Side-chain swaps in a minibinder against a Caballeronia DUF4142 protein

The target was a DUF4142 domain-containing protein from Caballeronia.

Target sequence: MKVASQFVALLLLIACSMRAHGQDTRLTDAQMVGVVIVANQADMAAGELALRRSQSRSVQSYARRLIAEHDDVNRQVAAMLDRLDEQARPSAMSEALTKQTRDDLSALDDVQSRDFDLAYLQHEIAWHQQWIATIERFIRTTTSADVKALLAASRPACILHLDQAQRLEWALRR

Starting binder sequence: DRRELRSALEAFEHAKSVLRQAVADADSSGTEGTDDAQDLIEFLLIKVESTERNLREAIRRAQ

The predicted pose of the binder on its target:
Amino acid sequence: MKVASQFVALLLLIACSMRAHGQDTRLTDAQMVGVVIVANQADMAAGELALRRSQSRSVQSYARRLIAEHDDVNRQVAAMLDRLDEQARPSAMSEALTKQTRDDLSALDDVQSRDFDLAYLQHEIAWHQQWIATIERFIRTTTSADVKALLAASRPACILHLDQAQRLEWALRR
Amino acid sequence: DRRELRSALEAFEHAKSVLRQAVADADSSGTEGTDDAQDLIEFLLIKVESTERNLREAIRRAQ
């Protein structure tokens, strides 16, 4: 009882602190790019799991689209880094995302086949909500026109991915 | 569906555990007020909020 109240109070304190400091990130542009690479790889890995486990053609079609589109973004990142003669760098955020991905995919892989599609779509919804918010913070913070253009160009596709996941989840629950 | 509710609850509890650990790690290392720790905590908090939203929807459907 008191532990749950302390957790809620902690979340409120964190939210107030973030609003007081604004919603900028302090990652360098190289670290932001590192997060982008890991994020795209994470959702591609989730899509590959869905191709193996899903019995729904609609979910499989969604997964194939995500794999292709996230792979395309990472190819664009690689081309940008090569053109600028720069390298992506790791951060606590990219390391946390790698661990989150491992944990999330292990949990999805443990789900029984009849429950997989809904669990996968719930994962995609939460993941894209987290990722869209992160992209928006990076756009506001980056000092690189190239990084900003890349993120701004990729944001509409991510919003579409979220909407598609929500629509599929709704349809499968019926 | 109870399976949907269980899955959503497990995701929410896991996200909270990860956030709680990140806060504890920042506190024990004295980095709680650093911009790097705040960026990580913000990133994890958004996941908690997203999984909470999924859980609330699952609860509503189970009623």

All structures and outcomes described here were predicted by computation, and none was measured in an experiment.

Trial 1 changed the binder's Glu42 to Arg and Ile46 to Val, both in helix 2, and ranked lower than the starting design. Neither design could be placed on the target reliably, so contacts offered no explanation.

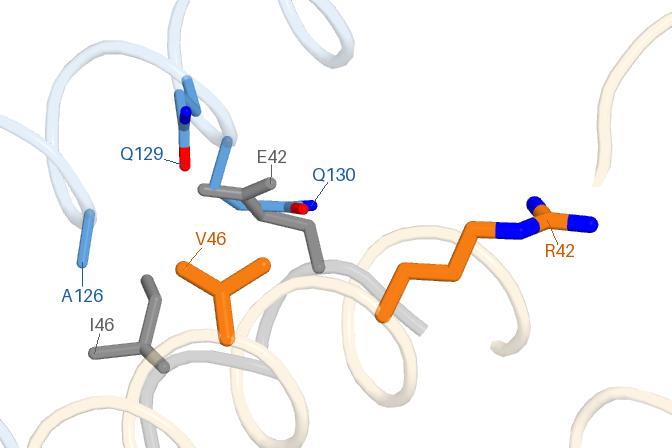
Glu42 to Arg and Ile46 to Val, with old side chains in gray, new ones in orange and target Ala126, Gln129 and Gln130 in blue. The close-ups each come from a single predicted structure, whose polar contacts are dashed; only those that persist from model to model count as bonds in the text.

Trial 2, Ser7 to Asn in helix 1, was disfavored by the calculation. The binding mode remained uncertain, leaving the cause unknown, and the starting design was retained.

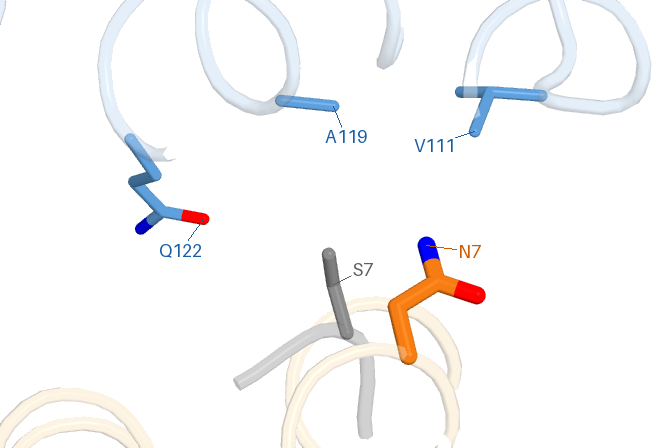
Ser7 to Asn, with target Val111, Ala119 and Gln122.

In trial 3, Ser50 to Val in helix 2 greatly improved predicted binding. The binder now had a defined position, with Val50 against target Ala126 and Gln129. A compact nonpolar group probably suited this helical surface better than a hydroxyl, which is costly to bury without a partner. This became the best design so far.

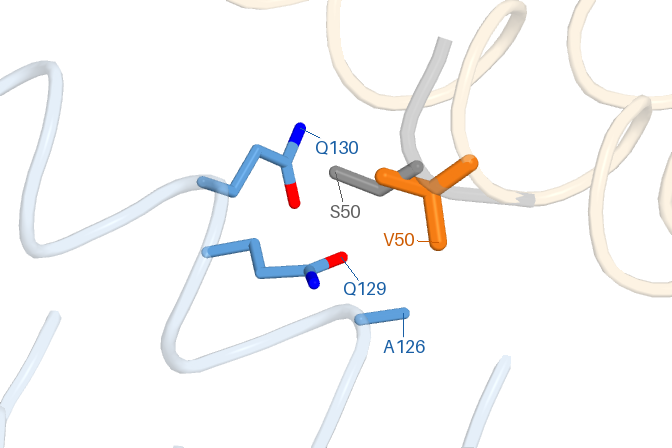
Ser50 to Val, with target Ala126, Gln129 and Gln130.

Trial 4, Arg61 to Ala near the end of helix 2, ranked lower. Arg61 had rested against target Arg173 despite their like charges, whereas alanine made no lasting contact. The long side chain's packing may have been worth more than the repulsion cost.

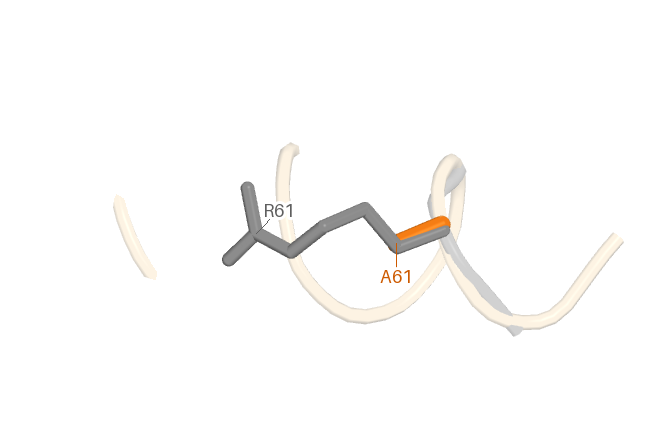
Arg61 to Ala, with no target residue near enough to be drawn.

Trial 5 changed Asp39 to Ala in helix 2 and ranked far higher. A salt bridge to target Arg137 gave way to packing against Leu27 in a target loop, and binder Asp36 gained a hydrogen bond to the backbone of target Ala92. A small, uncharged side chain may have let this part of the helix seat better. The swap was carried forward with Val50.

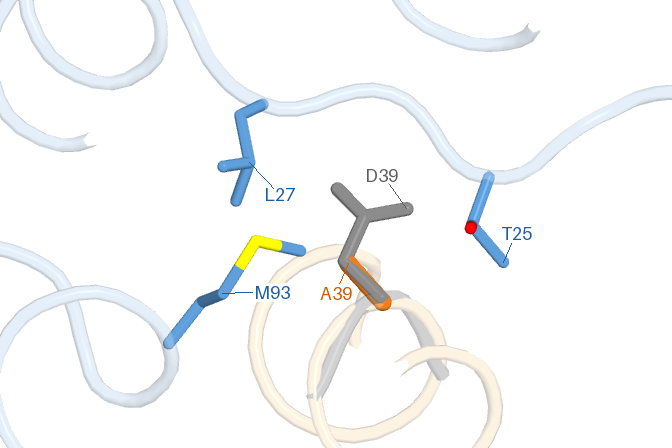
Asp39 to Ala, with target Thr25, Leu27 and Met93.

Trial 6, Lys47 to Tyr in helix 2, was predicted to be strongly deleterious. Lysine had formed a salt bridge with target Asp104 while lying against target Gln100 and Gln130, and with tyrosine the binder had no dependable placement. The lost charge, the bulky ring or both could have been responsible.

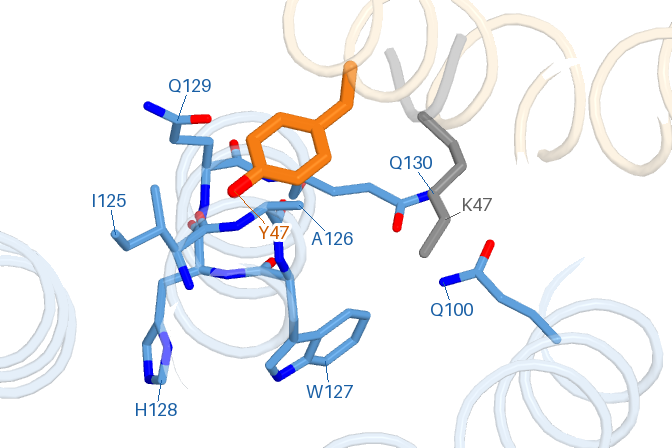
Lys47 to Tyr, overlaid on the earlier pose near target Gln100, Trp127 and Gln130.

Trial 7 paired His14 to Tyr in helix 1 with Lys47 to Leu, and predicted binding fell sharply. His14 had hydrogen-bonded to target Asp103, beside the Lys47 salt bridge, and the variant could not be positioned reliably. This was consistent with a need for positive charge at 47, although the swap at 14 may have contributed.

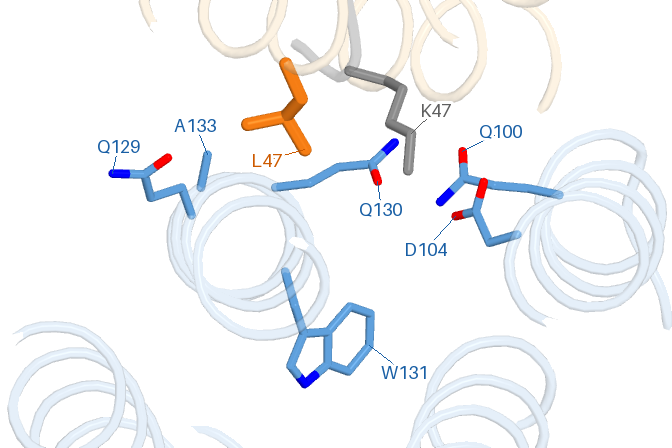
Lys47 to Leu, overlaid on the earlier pose near target Gln100, Asp104 and Gln130.

In trial 8, Leu45 to Pro and Arg61 to Trp, both in helix 2, were heavily disfavored. Leu45 had touched target Leu11 and Ala15, and Arg61 target Arg173, but neither replacement held a contact. The binder shifted, and its Ala39 left target Leu27. Proline may have distorted the helix, though its effect was not isolated.

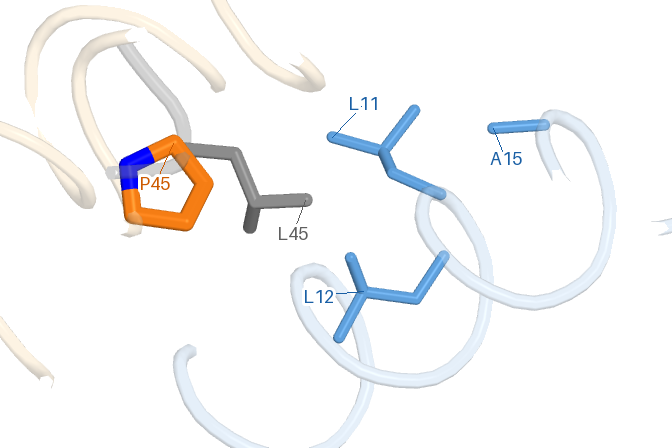
Leu45 to Pro, with target Leu11, Leu12 and Ala15.

Trial 9 combined Leu45 to Ile with Val50 to Phe and ranked far lower. Ile45 lost leucine's contacts, and Phe50 met target Gln129 but no longer Ala126. The binder moved, breaking the salt bridge from its Arg3 to target Asp115. The ring was perhaps too large for the valine site, but either swap could have mattered.

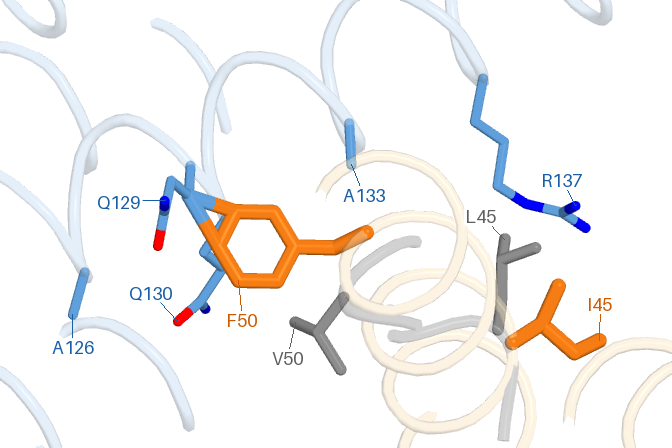
Leu45 to Ile and Val50 to Phe, with target Ala126, Gln129, Ala133 and Arg137.

Trial 10, Arg53 to Val in helix 2, was predicted to be roughly neutral. A hydrogen bond to target Gln129 disappeared with no steady contact in its place, suggesting that it had contributed little. The best design so far kept Arg53.

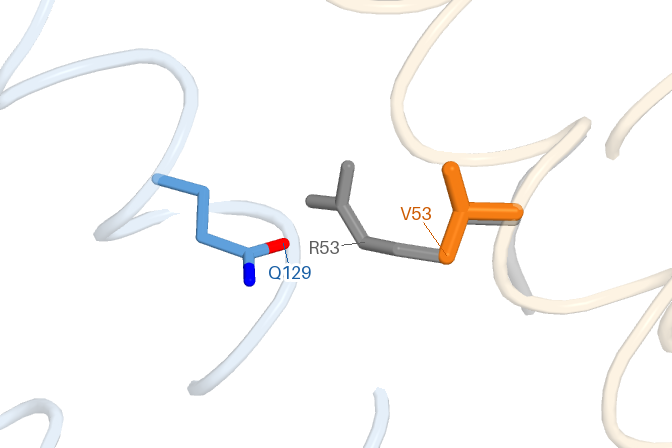
Arg53 to Val, with target Gln129.

Trial 11 introduced Val50 to Arg and Ile59 to Lys in helix 2, and predicted binding was greatly reduced. No credible binding mode remained. Ile59 had only grazed target Met1, so a long, charged residue where valine had met target Ala126 and Gln129 seemed the likelier cause, though neither swap was tried alone.

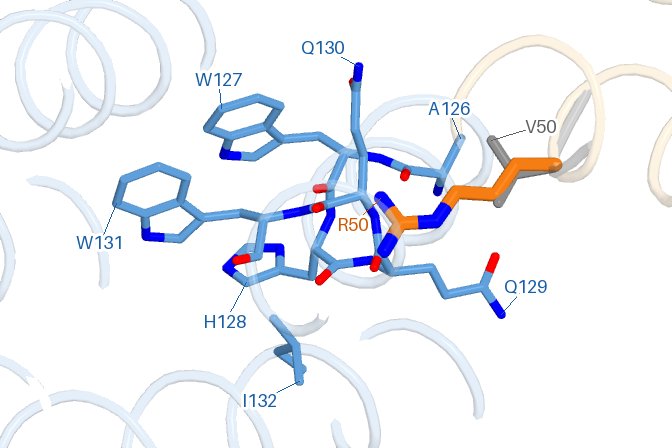
Val50 to Arg, overlaid on the earlier pose near target Ala126, Gln129 and Gln130.

In trial 12, Ser7 to Asn and Asp27 to Arg, both in helix 1, were favored by the calculation. Asn7 brushed target Gln122, where serine had made no steady contact, while neither residue at 27 engaged the target. Binder Asn54 gained a hydrogen bond to target Gln129, and binder His14 lost one to target Asp103. These changes did not clearly explain the gain. Asn7 alone had ranked lower in trial 2, but in a different background, so neither swap could be credited. Both were kept.

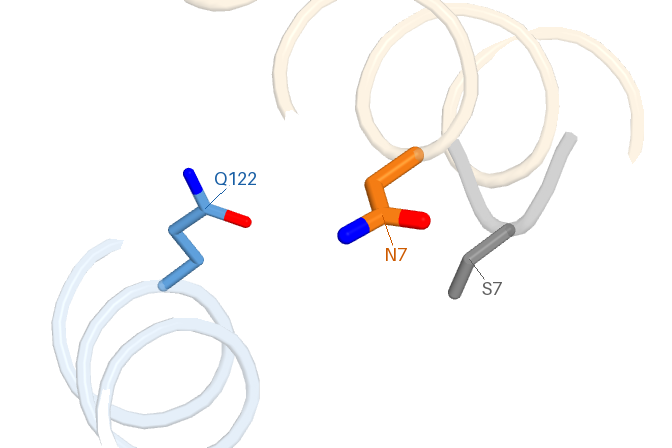
Ser7 to Asn, with target Gln122.

Trial 13, Ala39 to Leu, reduced predicted binding. Leucine still met target Leu27 and also reached target Arg137, but binder Gln38 and Glu42 lost their contacts with target Thr25. The extra bulk apparently disturbed the fit along the target loop.

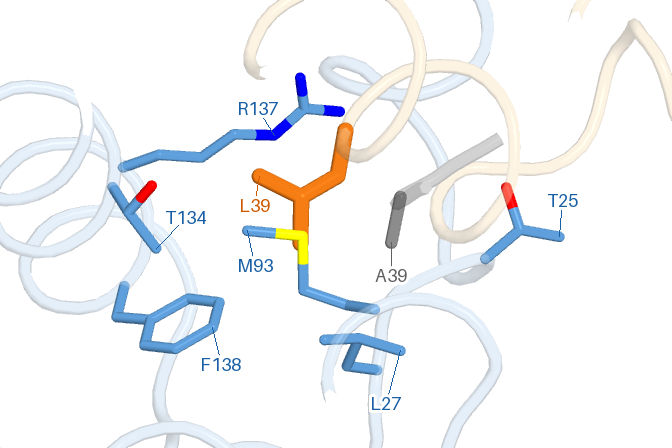
Ala39 to Leu, with target Thr25, Leu27 and Arg137.

Trial 14 changed Arg3 to Glu in helix 1 and Ala39 to Glu, and the pair ranked far lower. At position 3, the salt bridge with target Asp115 became a meeting of negative charges. Glu39 kept the contact with target Leu27 and bridged to target Arg137, yet the binder shifted, separating its Phe43 and Ile46 from target Thr134 and Ala133, respectively. Repulsion at 3 and size or charge at 39 were both plausible causes.

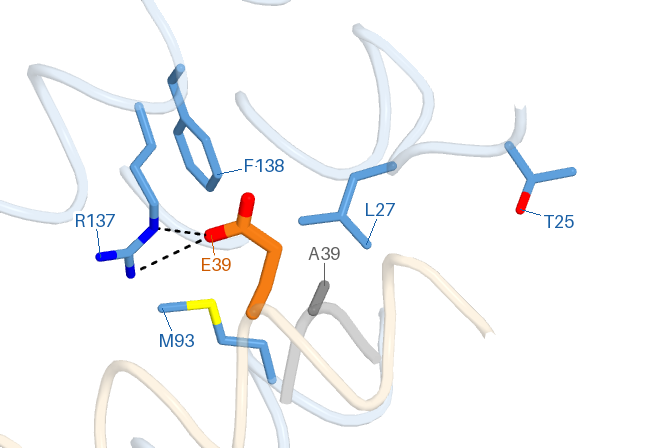
Ala39 to Glu, with target Thr25, Leu27 and Arg137.

Trial 15, Glu42 to Asp with Phe43 to Leu in helix 2, was predicted to be deleterious. Asp42 kept the salt bridge to target Arg137 and added one to target Arg19, but no longer reached target Met18 or Thr25. Leu43 retained target Met93 and Gln130 while trading Thr134 for Leu97. The smaller side chains may have fitted less fully, with the share of each unresolved.

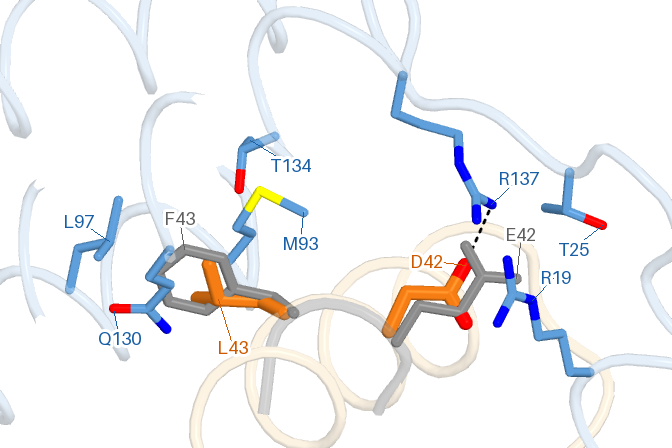
Glu42 to Asp and Phe43 to Leu, with target Arg19, Thr25, Met93, Leu97 and Arg137.

Trial 16 combined Val18 to Gln in helix 1 with Leu45 to Gln and was predicted to be beneficial. Gln18 reached target Gln100, where valine had held no contact, while Gln45 gave up leucine's contact with target Ala15. Binder Arg3 and Glu4 gained hydrogen bonds to target Arg114 and Gln122, respectively. Helix 1 may have engaged more fully, though the gain belonged to the pair, and both swaps were kept.

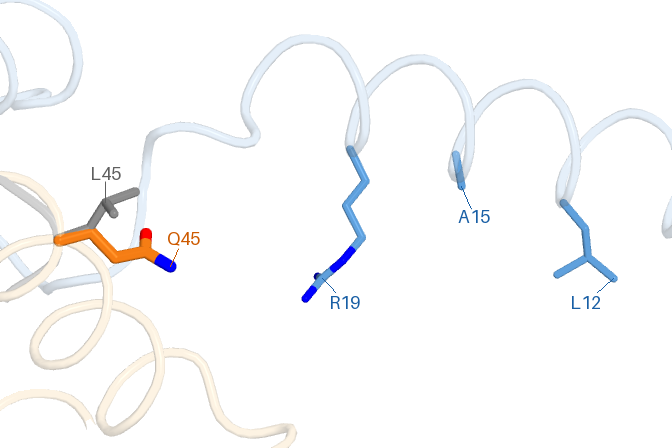
Leu45 to Gln, with target Leu12, Ala15 and Arg19.

The best design overall came from trial 16 and ranked far above the start, with a confidently predicted interface. It carried Ser7 to Asn, Val18 to Gln, Asp27 to Arg, Asp39 to Ala, Leu45 to Gln and Ser50 to Val.

Final binder sequence: DRRELRNALEAFEHAKSQLRQAVADARSSGTEGTDDAQALIEFLQIKVEVTERNLREAIRRAQ

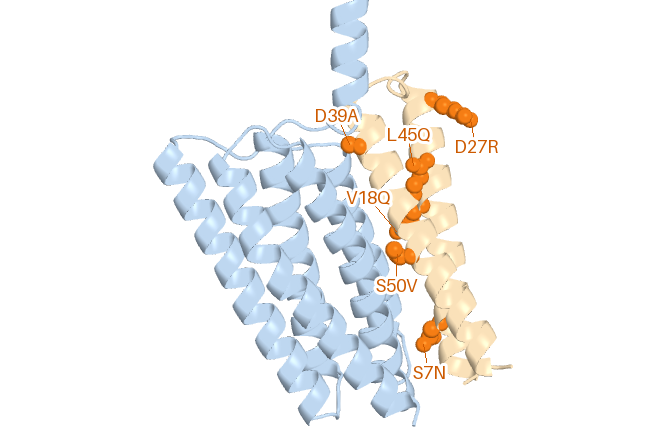
The final complex, with the target in pale blue, the binder in pale orange and side chains that differ from the start as orange spheres.

The predictions favored a nonpolar stripe along binder helix 2. The clearest evidence was for a small residue at 39, alanine against target Leu27, and a compact hydrophobic one at 50, valine against target Gln129. Between them in the final model, Leu40 lay on target Ala92, Met93 and Ala96, Phe43 spanned target Met93, Leu97, Trp127, Gln130 and Thr134, and Ile46 met target Gln130, Ala133 and Arg137. None of these three binder positions was varied alone.

Around that stripe, the favored design used long charged side chains: Lys47 for target Asp104, Glu42 for target Arg26 and Arg137, Arg3 for target Asp115, and Arg61 lying against target Arg173. Binder amides at 7, 18 and 54 met target Gln122, Gln100 and Gln129, respectively. The calculations argued against acidic or bulky residues at 39, serine at 50, tyrosine at 47 and trimming Arg61 to alanine. Paired swaps also cautioned, less directly, against large residues at 50, leucine at 47, an acid at 3, shorter side chains at 42 and 43, and proline within helix 2.